Client: What surface does this antibody Fv cover on its target, nitrogen regulatory protein P-II from Gammaproteobacteria?

The target sequence is: MKHKATLLSIMTEKVFEENILEVLEQEGAKGYTIFEGGGNGSFHLHPAQHASMVDEFRIVKIEVIVLSTDTANKIAKRLMEECFNEQPGIVSLSDVQIFRAQKF

The starting binder is: VH: QVQLVQSGAEVKKPGASVKVSCKASGYTGGFGAAHWVRQAPGQGLEWMGRIFPHTGRTKYAPRLQDRVTMTRDTSTSTVYMELSSLRSEDTAVYYCARDLSIKTGGMEVWGQGTTVTVSS VL: DVVMTQSPLSLPVTLGQPASISCKSSQSLDYSYSYTFLNWFQQRPGQSPRRLIYKVSNLDSGVPDRFSGSGSGTDFTLKISRVEAEDVGVYYCMQGLLGPPTFGQGTRLEIK

A model of the two together, with the target as the first chain:
């Protein structure tokens, strides 16, 4: 009943969200969840400095579970090469166990 | 090399709709929005909206969002822009432009333009 | 929406002389470490726009090196070191980072 899977966690600025989703969709990663938030880091401008553009300074975290580590690695490699090569963004992989495999 | 070919010129009456197509050849996929930008005679460039081809997600300029619809056909690498309830102010050249890579900041390739004339 | 304001709106230039076009944004475009999507486009008479410069200062392929871009924050500049006859047209700056993409009004470059 438990199935081994890989969780991809992608953290970036909201302006890149749709580009990330294009990559995920093309690789067949269909079950992503998007979280919006704030944060502080070397690549993040403070949102209060841009009153009319608050949404564009927000951080998004995109989570997606895939059953194959090879698929997860392919997606991560593609994101780093096509989206984050010269731009800020973090992709992390975690080993997880899930109880519903056929949705992935 | 990506090229964008748009559908031909249109003459429309006020109140009608127009649907313009933009077909990409050499499309690489995996990134980049398709934008629609129009230019009224003697005027500057006005962004109308964009569509991400694979997800179908759209965003429209607030001025136009109740009259514009953007769709795509992934099997033919074609995006569409439909503008309804046409007025004489909508007379313009309509361009499609594509982001090929997030790295370069957008609208890297432009179509040849489609003239839409709205007259009674 | 970020307002992009160009100056001058009309720029008559003598062949072989330099030209400079200013673009100012209503908000800082210093959004992230290396991300200032401030692009410049050229539209020659009767043609579609063509991107010249992306991310402030990077020349697109096939663009002559007499074109250069600079700036940061709210202030950006396109320069042509020696204007040639083929440079006639309208130049637009565009920001593509903050909200919907927005264009400047355009600067018409003419040979006087």
């Amino acid at each position: 009943m438990k199935h081994k899977a890989t969780l991809l966690s992608i953290m970036t600025e909201k302006v890149f969200e749709e580009n990330i989703l294009e990559v995920l969709e093309q690789e067949g990663a269909k079950g992503y969840t998007i979280f919006e938030g704030g944060g502080n880091g070397s690549f993040h401008l403070h949102p209060a400095q841009h009153a009319s553009m608050v949404d564009e300074f927000r951080i998004v975290k995109i989570e997606v579970i895939v059953l194959s580590t090879d698929t997860a690695n392919k997606i991560a490699k593609r994101l780093m090469e096509e989206c984050f090569n010269e731009q800020p963004g973090i992709v992390s992989l975690s080993d997880v166990q899930i109880f519903r495999a056929q949705k992935f | 090399q990506v090229q964008l070919v748009q559908s031909g010129a249109e003459v429309k009456k006020p109140g009608a709709s127009v649907k313009v197509s933009c077909k990409a050849s050499g499309y690489t996929g995996g990134f980049g929005a398709a934008h629609w930008v129009r230019q009224a005679p003697g005027q500057g460039l006005e962004w109308m909206g964009r569509i991400f081809p694979h997800t179908g997600r759209t965003k429209y300029a607030p001025r136009l969002q109740d009259r514009v619809t953007m769709t795509r056909d992934t099997s033919t690498s074609t995006v569409y822009m439909e503008l309804s309830s046409l007025r004489s102010e909508d007379t313009a050249v309509y361009y499609c432009a594509r982001d090929l890579s997030i790295k370069t900041g957008g609208m890297e390739v432009w179509g040849q333009g489609t003239t839409v004339t709205v007259s009674s | 929406d970020v307002v992009m304001t160009q100056s001058p709106l009309s720029l008559p230039v003598t062949l072989g002389q330099p030209a400079s076009i200013s673009c100012k944004s209503s908000q800082s475009l210093d959004y992230s470490y290396s991300y200032t999507f401030l692009n410049w486009f050229q539209q020659r008479p009767g043609q579609s726009p063509r991107r010249l410069i992306y991310k402030v200062s990077n020349l697109d392929s096939g663009v002559p090196d007499r074109f250069s871009g600079s700036g940061s924050g709210t202030d950006f500049t396109l320069k042509i070191s020696r204007v040639e006859a083929e440079d006639v047209g309208v130049y637009y700056c565009m920001q593509g980072l903050l909200g919907p993409p927005t264009f400047g009004q355009g600067t018409r470059l003419e040979i006087k």

Consultant: It covers a largely helical, glutamate-rich surface, from E13 to Q26 and around E82 to P88, with hydrophobic residues such as V15, F16 and L21 among the charges. All structures and binding effects here are inferred by computation, not measured. Numbering is sequential along each chain, not by an antibody scheme. Each design is compared with the reference, the best so far.

Client: What do light-chain S32V and S34W do?

Consultant: This design is predicted to bind worse. In CDR-L1, S34 hydrogen-bonds to the backbone of target E86, while S32 only grazes the target. Both replacements are larger and lack a hydroxyl, but no reliable pose emerges to show which matters.

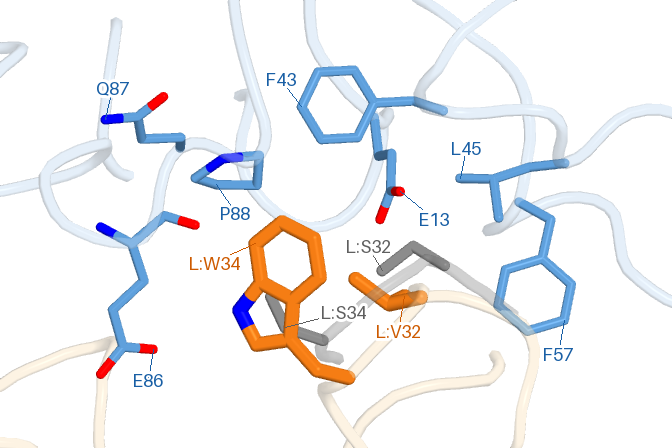
Light-chain S32V and S34W, old side chains gray and new ones orange, with target residues including E13, E86 and P88 in blue. Throughout, dashed lines are the polar contacts of just the one model drawn; the text follows the consensus of the predictions, so the two can differ.

Client: And light-chain S34Y alone?

Consultant: It scores about level with the reference. Tyrosine trades the E86 hydrogen bond for packing against target Q87 and P88. The pose shifts, and light-chain S32 gains a hydrogen bond to target E13, so gains may offset the loss.

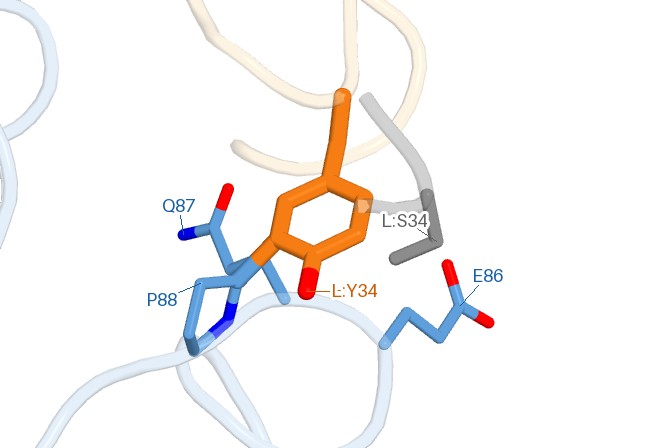
Light-chain S34Y with target E86, Q87 and P88.

Client: What about heavy-chain G29S and G30E?

Consultant: They are computed to be neutral. In CDR-H1, position 29 has no stable contact either way, while position 30 goes from brushing target Q26 to a backbone hydrogen bond with it. Heavy-chain R57 adds a salt bridge to target E22, without evident benefit.

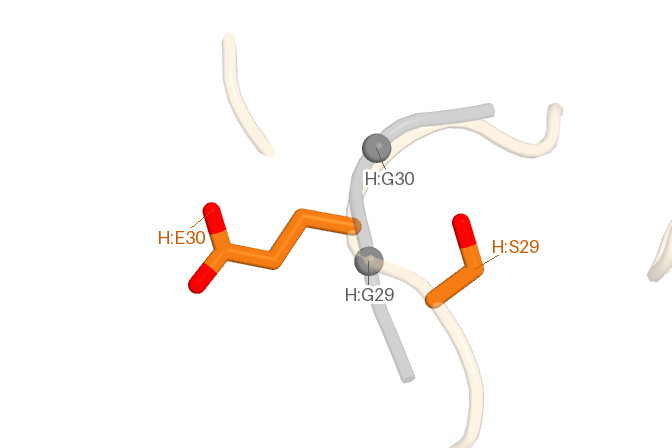
Heavy-chain G29S and G30E, with the old binder laid onto the new pose.

Client: How do heavy-chain F52R and light-chain S32G fare?

Consultant: They score below the reference, with no dependable pose. F52, in CDR-H2, lies against target E18 and E22. Arginine might seem suited to those acids, but the ring's flat packing surface may matter more. The added flexibility of glycine could also contribute.

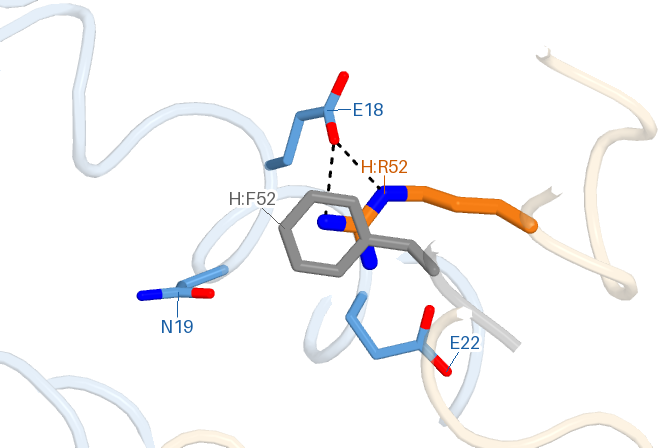
Heavy-chain F52R with target E18, N19 and E22.

Client: And light-chain K55N?

Consultant: Predicted binding is essentially unchanged. This CDR-L2 lysine only skims target E86, and asparagine holds no contact. The pose shifts, adding hydrogen bonds from light-chain S32 and Y33 to target E13, yet the start remains the reference.

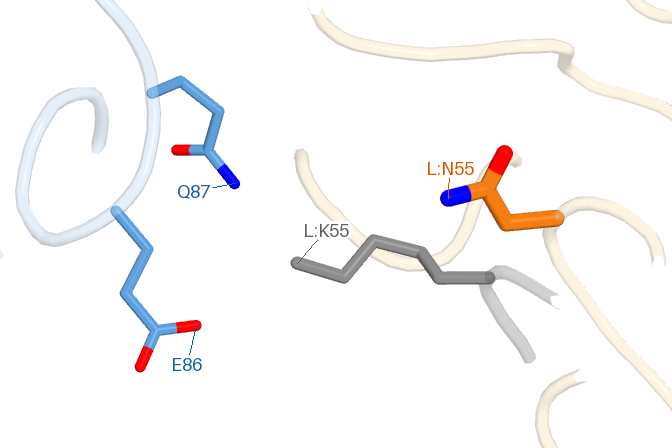
Light-chain K55N with target E86 and Q87.

Client: What does heavy-chain T55L do?

Consultant: It is predicted to bind far better and becomes the reference. In CDR-H2, threonine rests against target L21, E22 and E25. Leucine packs against E18, L21 and E25, with a backbone hydrogen bond to E22. Its longer nonpolar side chain probably fits better against L21 and the glutamates' carbon stems. Nearby, heavy-chain R57 gains a salt bridge to target E17.

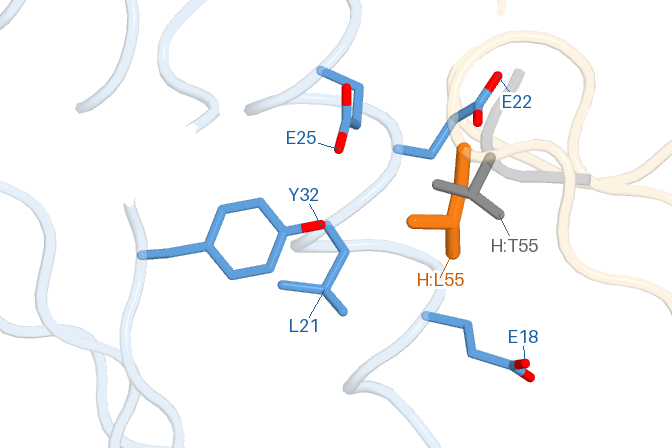
Heavy-chain T55L with target E18, L21, E22 and E25.

Client: What about light-chain S32I and Y33M?

Consultant: The design is about as likely to bind, by the model. It gives up the serine's hydrogen bond to target E13 and the tyrosine's packing against E13 and P88, leaving only isoleucine's slight contact with target F43. Those interactions appear dispensable.

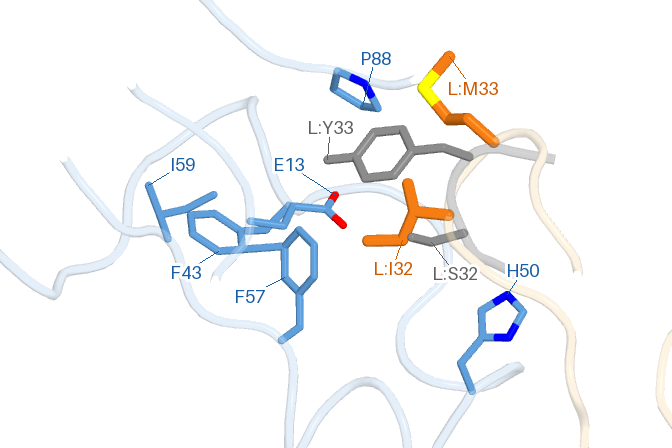
Light-chain S32I and Y33M with target E13, F43 and P88.

Client: And heavy-chain L55N with light-chain Y31L?

Consultant: That pair is computed to be strongly unfavorable, and no trustworthy pose results. Polar asparagine replaces the leucine beside target L21. Losing Y31 removes a hydrogen bond to target E13 and a ring against E13, V15 and F57. Either loss could be responsible.

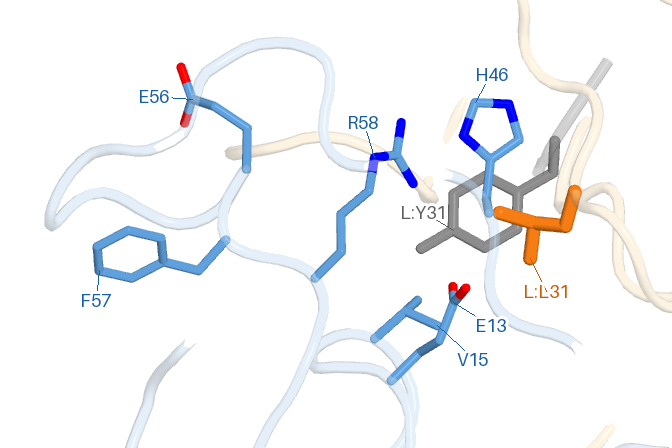
Light-chain Y31L with target E13, V15 and F57.

Client: How do heavy-chain F31L and light-chain D30L fare?

Consultant: They score above the reference, and both carry forward. F31 packs against target N19, V23, E82 and C83, whereas its replacement merely brushes E22. Light-chain position 30 goes from no stable contact to grazing target H50. The contacts don't explain the gain, although removing a negative charge near an acidic target might help.

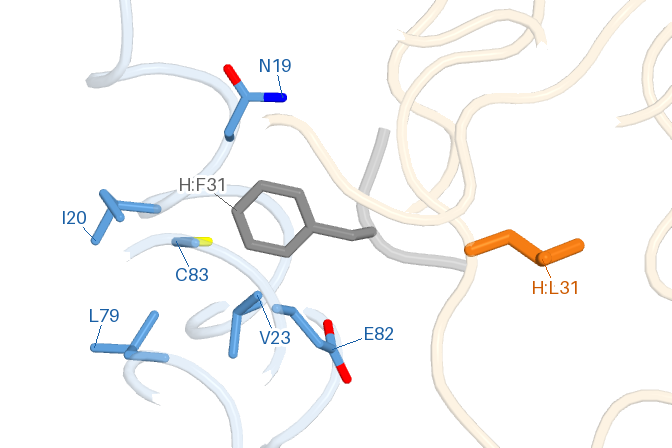
Heavy-chain F31L with target N19, V23, E82 and C83.

Client: What about heavy-chain P53Y and L55W?

Consultant: This design is predicted to bind far worse. Proline skims target E22, and tyrosine finds no lasting contact. Tryptophan keeps target L21 and E25 but loses leucine's E18 packing and backbone bond to E22. Heavy-chain H54 also loses a hydrogen bond to E22. Added bulk or the missing proline may distort CDR-H2.

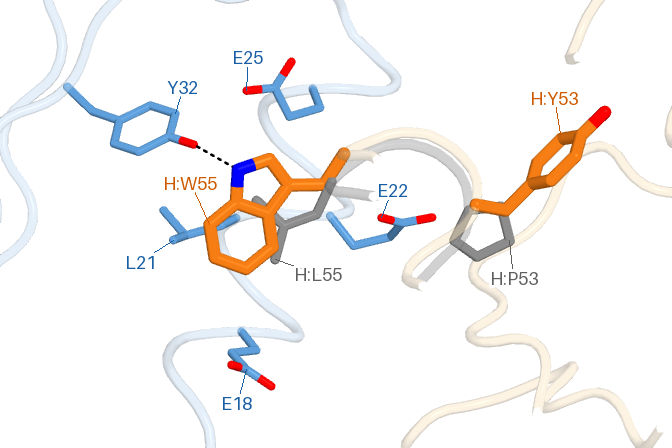
Heavy-chain P53Y and L55W with target E18, L21, E22 and E25.

Client: And heavy-chain P53W with I102R?

Consultant: By the model, binding is far less likely. In CDR-H3, I102 packs against target F16, N19 and C83. Arginine keeps N19 and forms a salt bridge to target E82, but sits near the target's positive R78. Tryptophan gains a backbone hydrogen bond to target E22, while heavy-chain R50 loses its salt bridge to E18. Repulsion and lost contacts plausibly outweigh the new bonds.

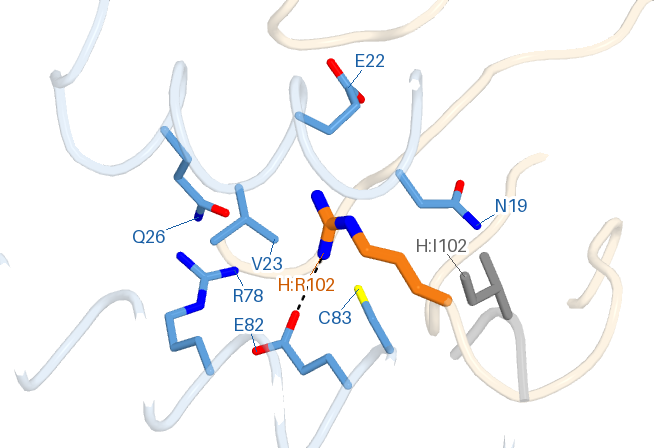
Heavy-chain I102R with target N19, R78, E82 and C83.

Client: What do heavy-chain F52T and P53L do?

Consultant: They score far below the reference, with no reliable pose. Threonine is probably too small to replace the ring against target E18, N19 and E22. The proline hardly contacts the target but may hold the loop's shape. The two effects can't be separated.

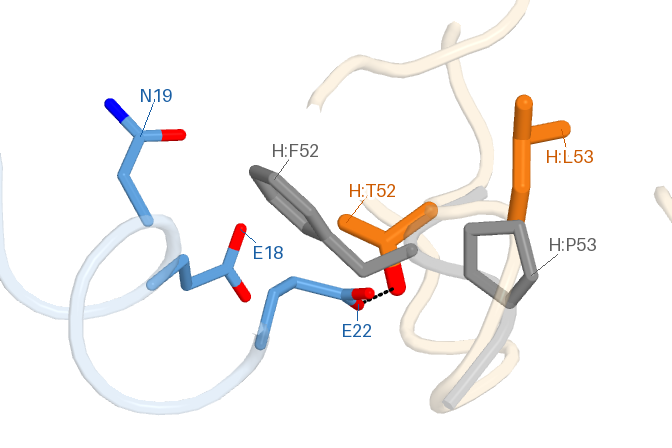
Heavy-chain F52T and P53L with target E18, N19 and E22.

Client: And light-chain Y33Q?

Consultant: The mutation is computed to be neutral. Tyrosine has no persistent contact in this reference, and glutamine only grazes target H46, consistent with a tolerant position at the rim.

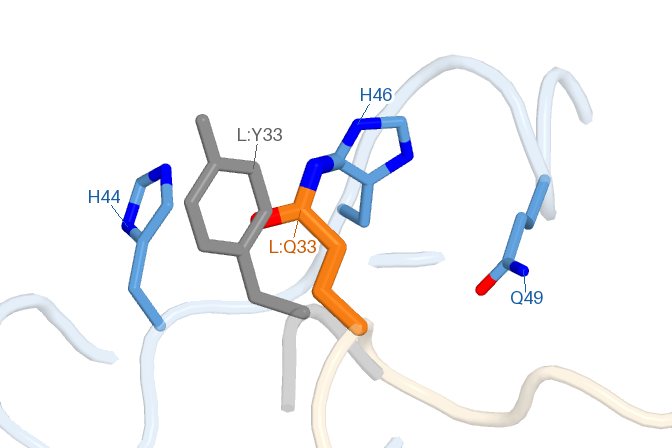
Light-chain Y33Q with target H44, H46 and Q49.

Client: How about heavy-chain G30D and light-chain L98R?

Consultant: They score about the same as the reference. Where glycine made only glancing contacts, aspartate forms a salt bridge with target R78 but also approaches target E82, so attraction and repulsion may cancel. Position 98, in CDR-L3, has no stable contact before or after.

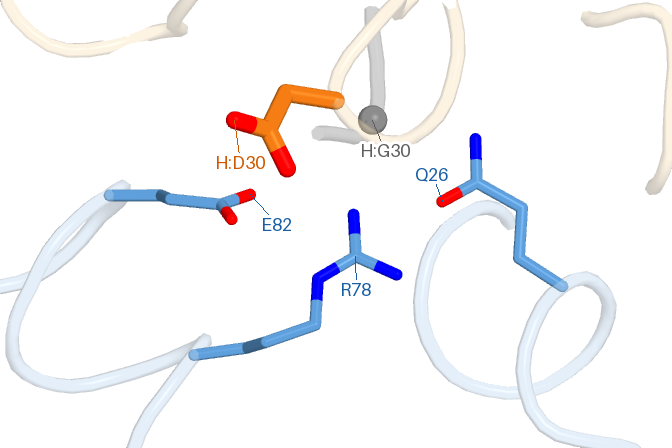
Heavy-chain G30D with target Q26, R78 and E82.

Client: And heavy-chain L55I with light-chain L98N?

Consultant: The pair is computed to be unfavorable. Isoleucine keeps leucine's contacts, and asparagine adds packing against target V15 and E56, but heavy-chain H54 loses its packing against target E25. Branching nearer the backbone may nudge that histidine, though the contacts give no clear explanation.

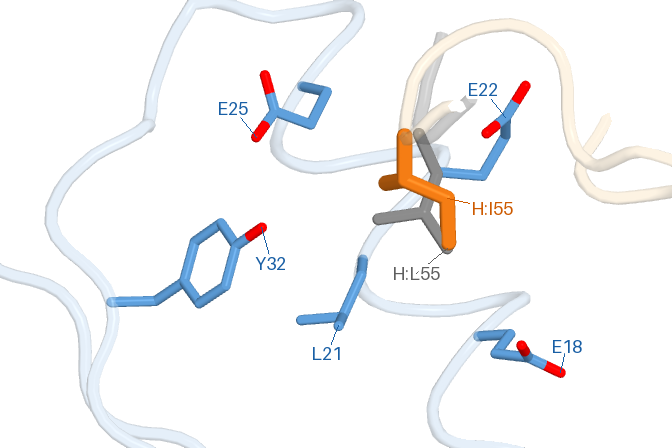
Heavy-chain L55I with target E18, L21, E22 and E25.

Client: What do heavy-chain S101L and light-chain K55H do?

Consultant: This design is predicted to bind better and becomes the reference. In CDR-H3, serine's hydrogen bond to the backbone of target E82 gives way to leucine packing against N19 and C83. Heavy-chain I102 leaves those two residues and F16 for target N85. Histidine drops the salt bridge that lysine was making with target E86. The new packing may outweigh the lost polar bonds, but neither mutation is isolated.

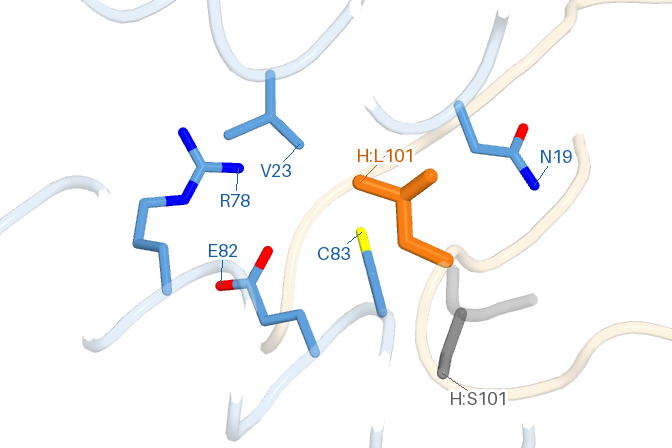
Heavy-chain S101L with target N19, E82 and C83.

Client: What about heavy-chain R50F and light-chain S34I?

Consultant: They make binding far less likely, by the model, and leave the pose uncertain. Phenylalanine cannot replace the salt bridge from R50, in CDR-H2, to target E18. Since S34 has no stable contact in this reference, the lost bridge is the likelier cause, though that is an inference.

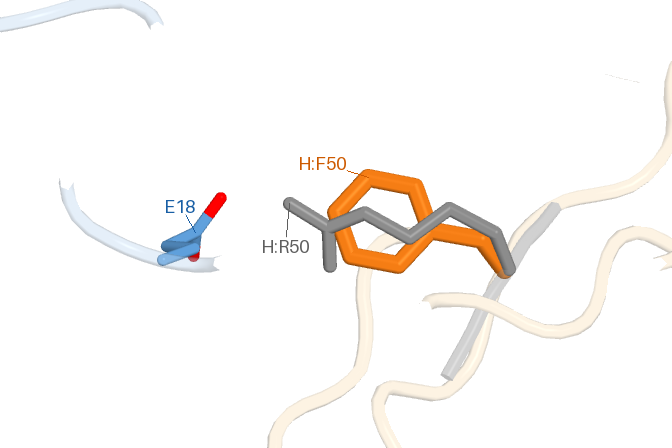
Heavy-chain R50F with target E18, the variant laid onto the earlier design's pose.

Client: And heavy-chain I102V?

Consultant: It scores level with the reference, which stays. Valine keeps the backbone-to-backbone hydrogen bond with target E82 and packs against E82 instead of N85. Such a bond needs no particular side chain, which may explain the tolerance. Light-chain Y31 loses its hydrogen bond to target E13 at no apparent cost.

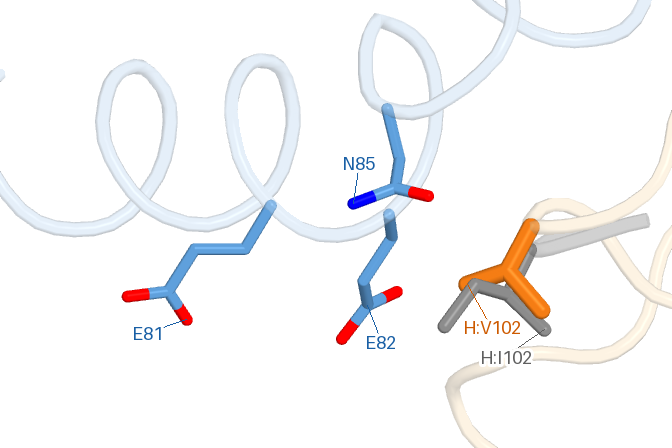
Heavy-chain I102V with target E81, E82 and N85.

Client: Which design ranks highest overall?

Consultant: The one carrying heavy-chain F31L, T55L and S101L with light-chain D30L and K55H. It is predicted to bind far better than the start, and its interface is modelled with confidence.

Its sequence is: VH: QVQLVQSGAEVKKPGASVKVSCKASGYTGGLGAAHWVRQAPGQGLEWMGRIFPHLGRTKYAPRLQDRVTMTRDTSTSTVYMELSSLRSEDTAVYYCARDLLIKTGGMEVWGQGTTVTVSS VL: DVVMTQSPLSLPVTLGQPASISCKSSQSLLYSYSYTFLNWFQQRPGQSPRRLIYHVSNLDSGVPDRFSGSGSGTDFTLKISRVEAEDVGVYYCMQGLLGPPTFGQGTRLEIK

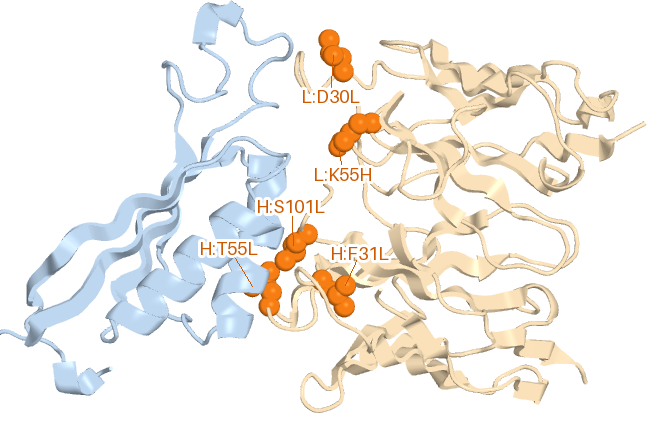
The whole final complex, target pale blue and binder pale orange, with side chains that differ from the start as orange spheres.

Client: So what does this target want from a binder?

Consultant: The predictions favor close nonpolar packing flanked by positive charge. On the heavy chain, that means leucine at 55 against target L21, phenylalanine at 52 across target E18, N19 and E22, and histidine at 54 hydrogen-bonding to E22. Arginines at 50 and 57 pair with target E18, and the latter also with E17. In CDR-H3, they favor leucine at 101 against target N19 and C83, with isoleucine or valine at 102.

On the light chain, the favored design sets aromatic Y31, Y35 and F37 around target V15 and F16, while framework Y54 hydrogen-bonds to target E86. Light-chain position 33 appears tolerant.

The predictions disfavor designs that replace heavy-chain R50, F52 or P53 or light-chain Y31, put arginine at heavy-chain 102, or exchange heavy-chain L55 for asparagine, tryptophan or isoleucine. Each of those warnings rests on paired mutations. Extra hydrogen bonds or salt bridges do not by themselves ensure better predicted binding, particularly when a like charge lies close by.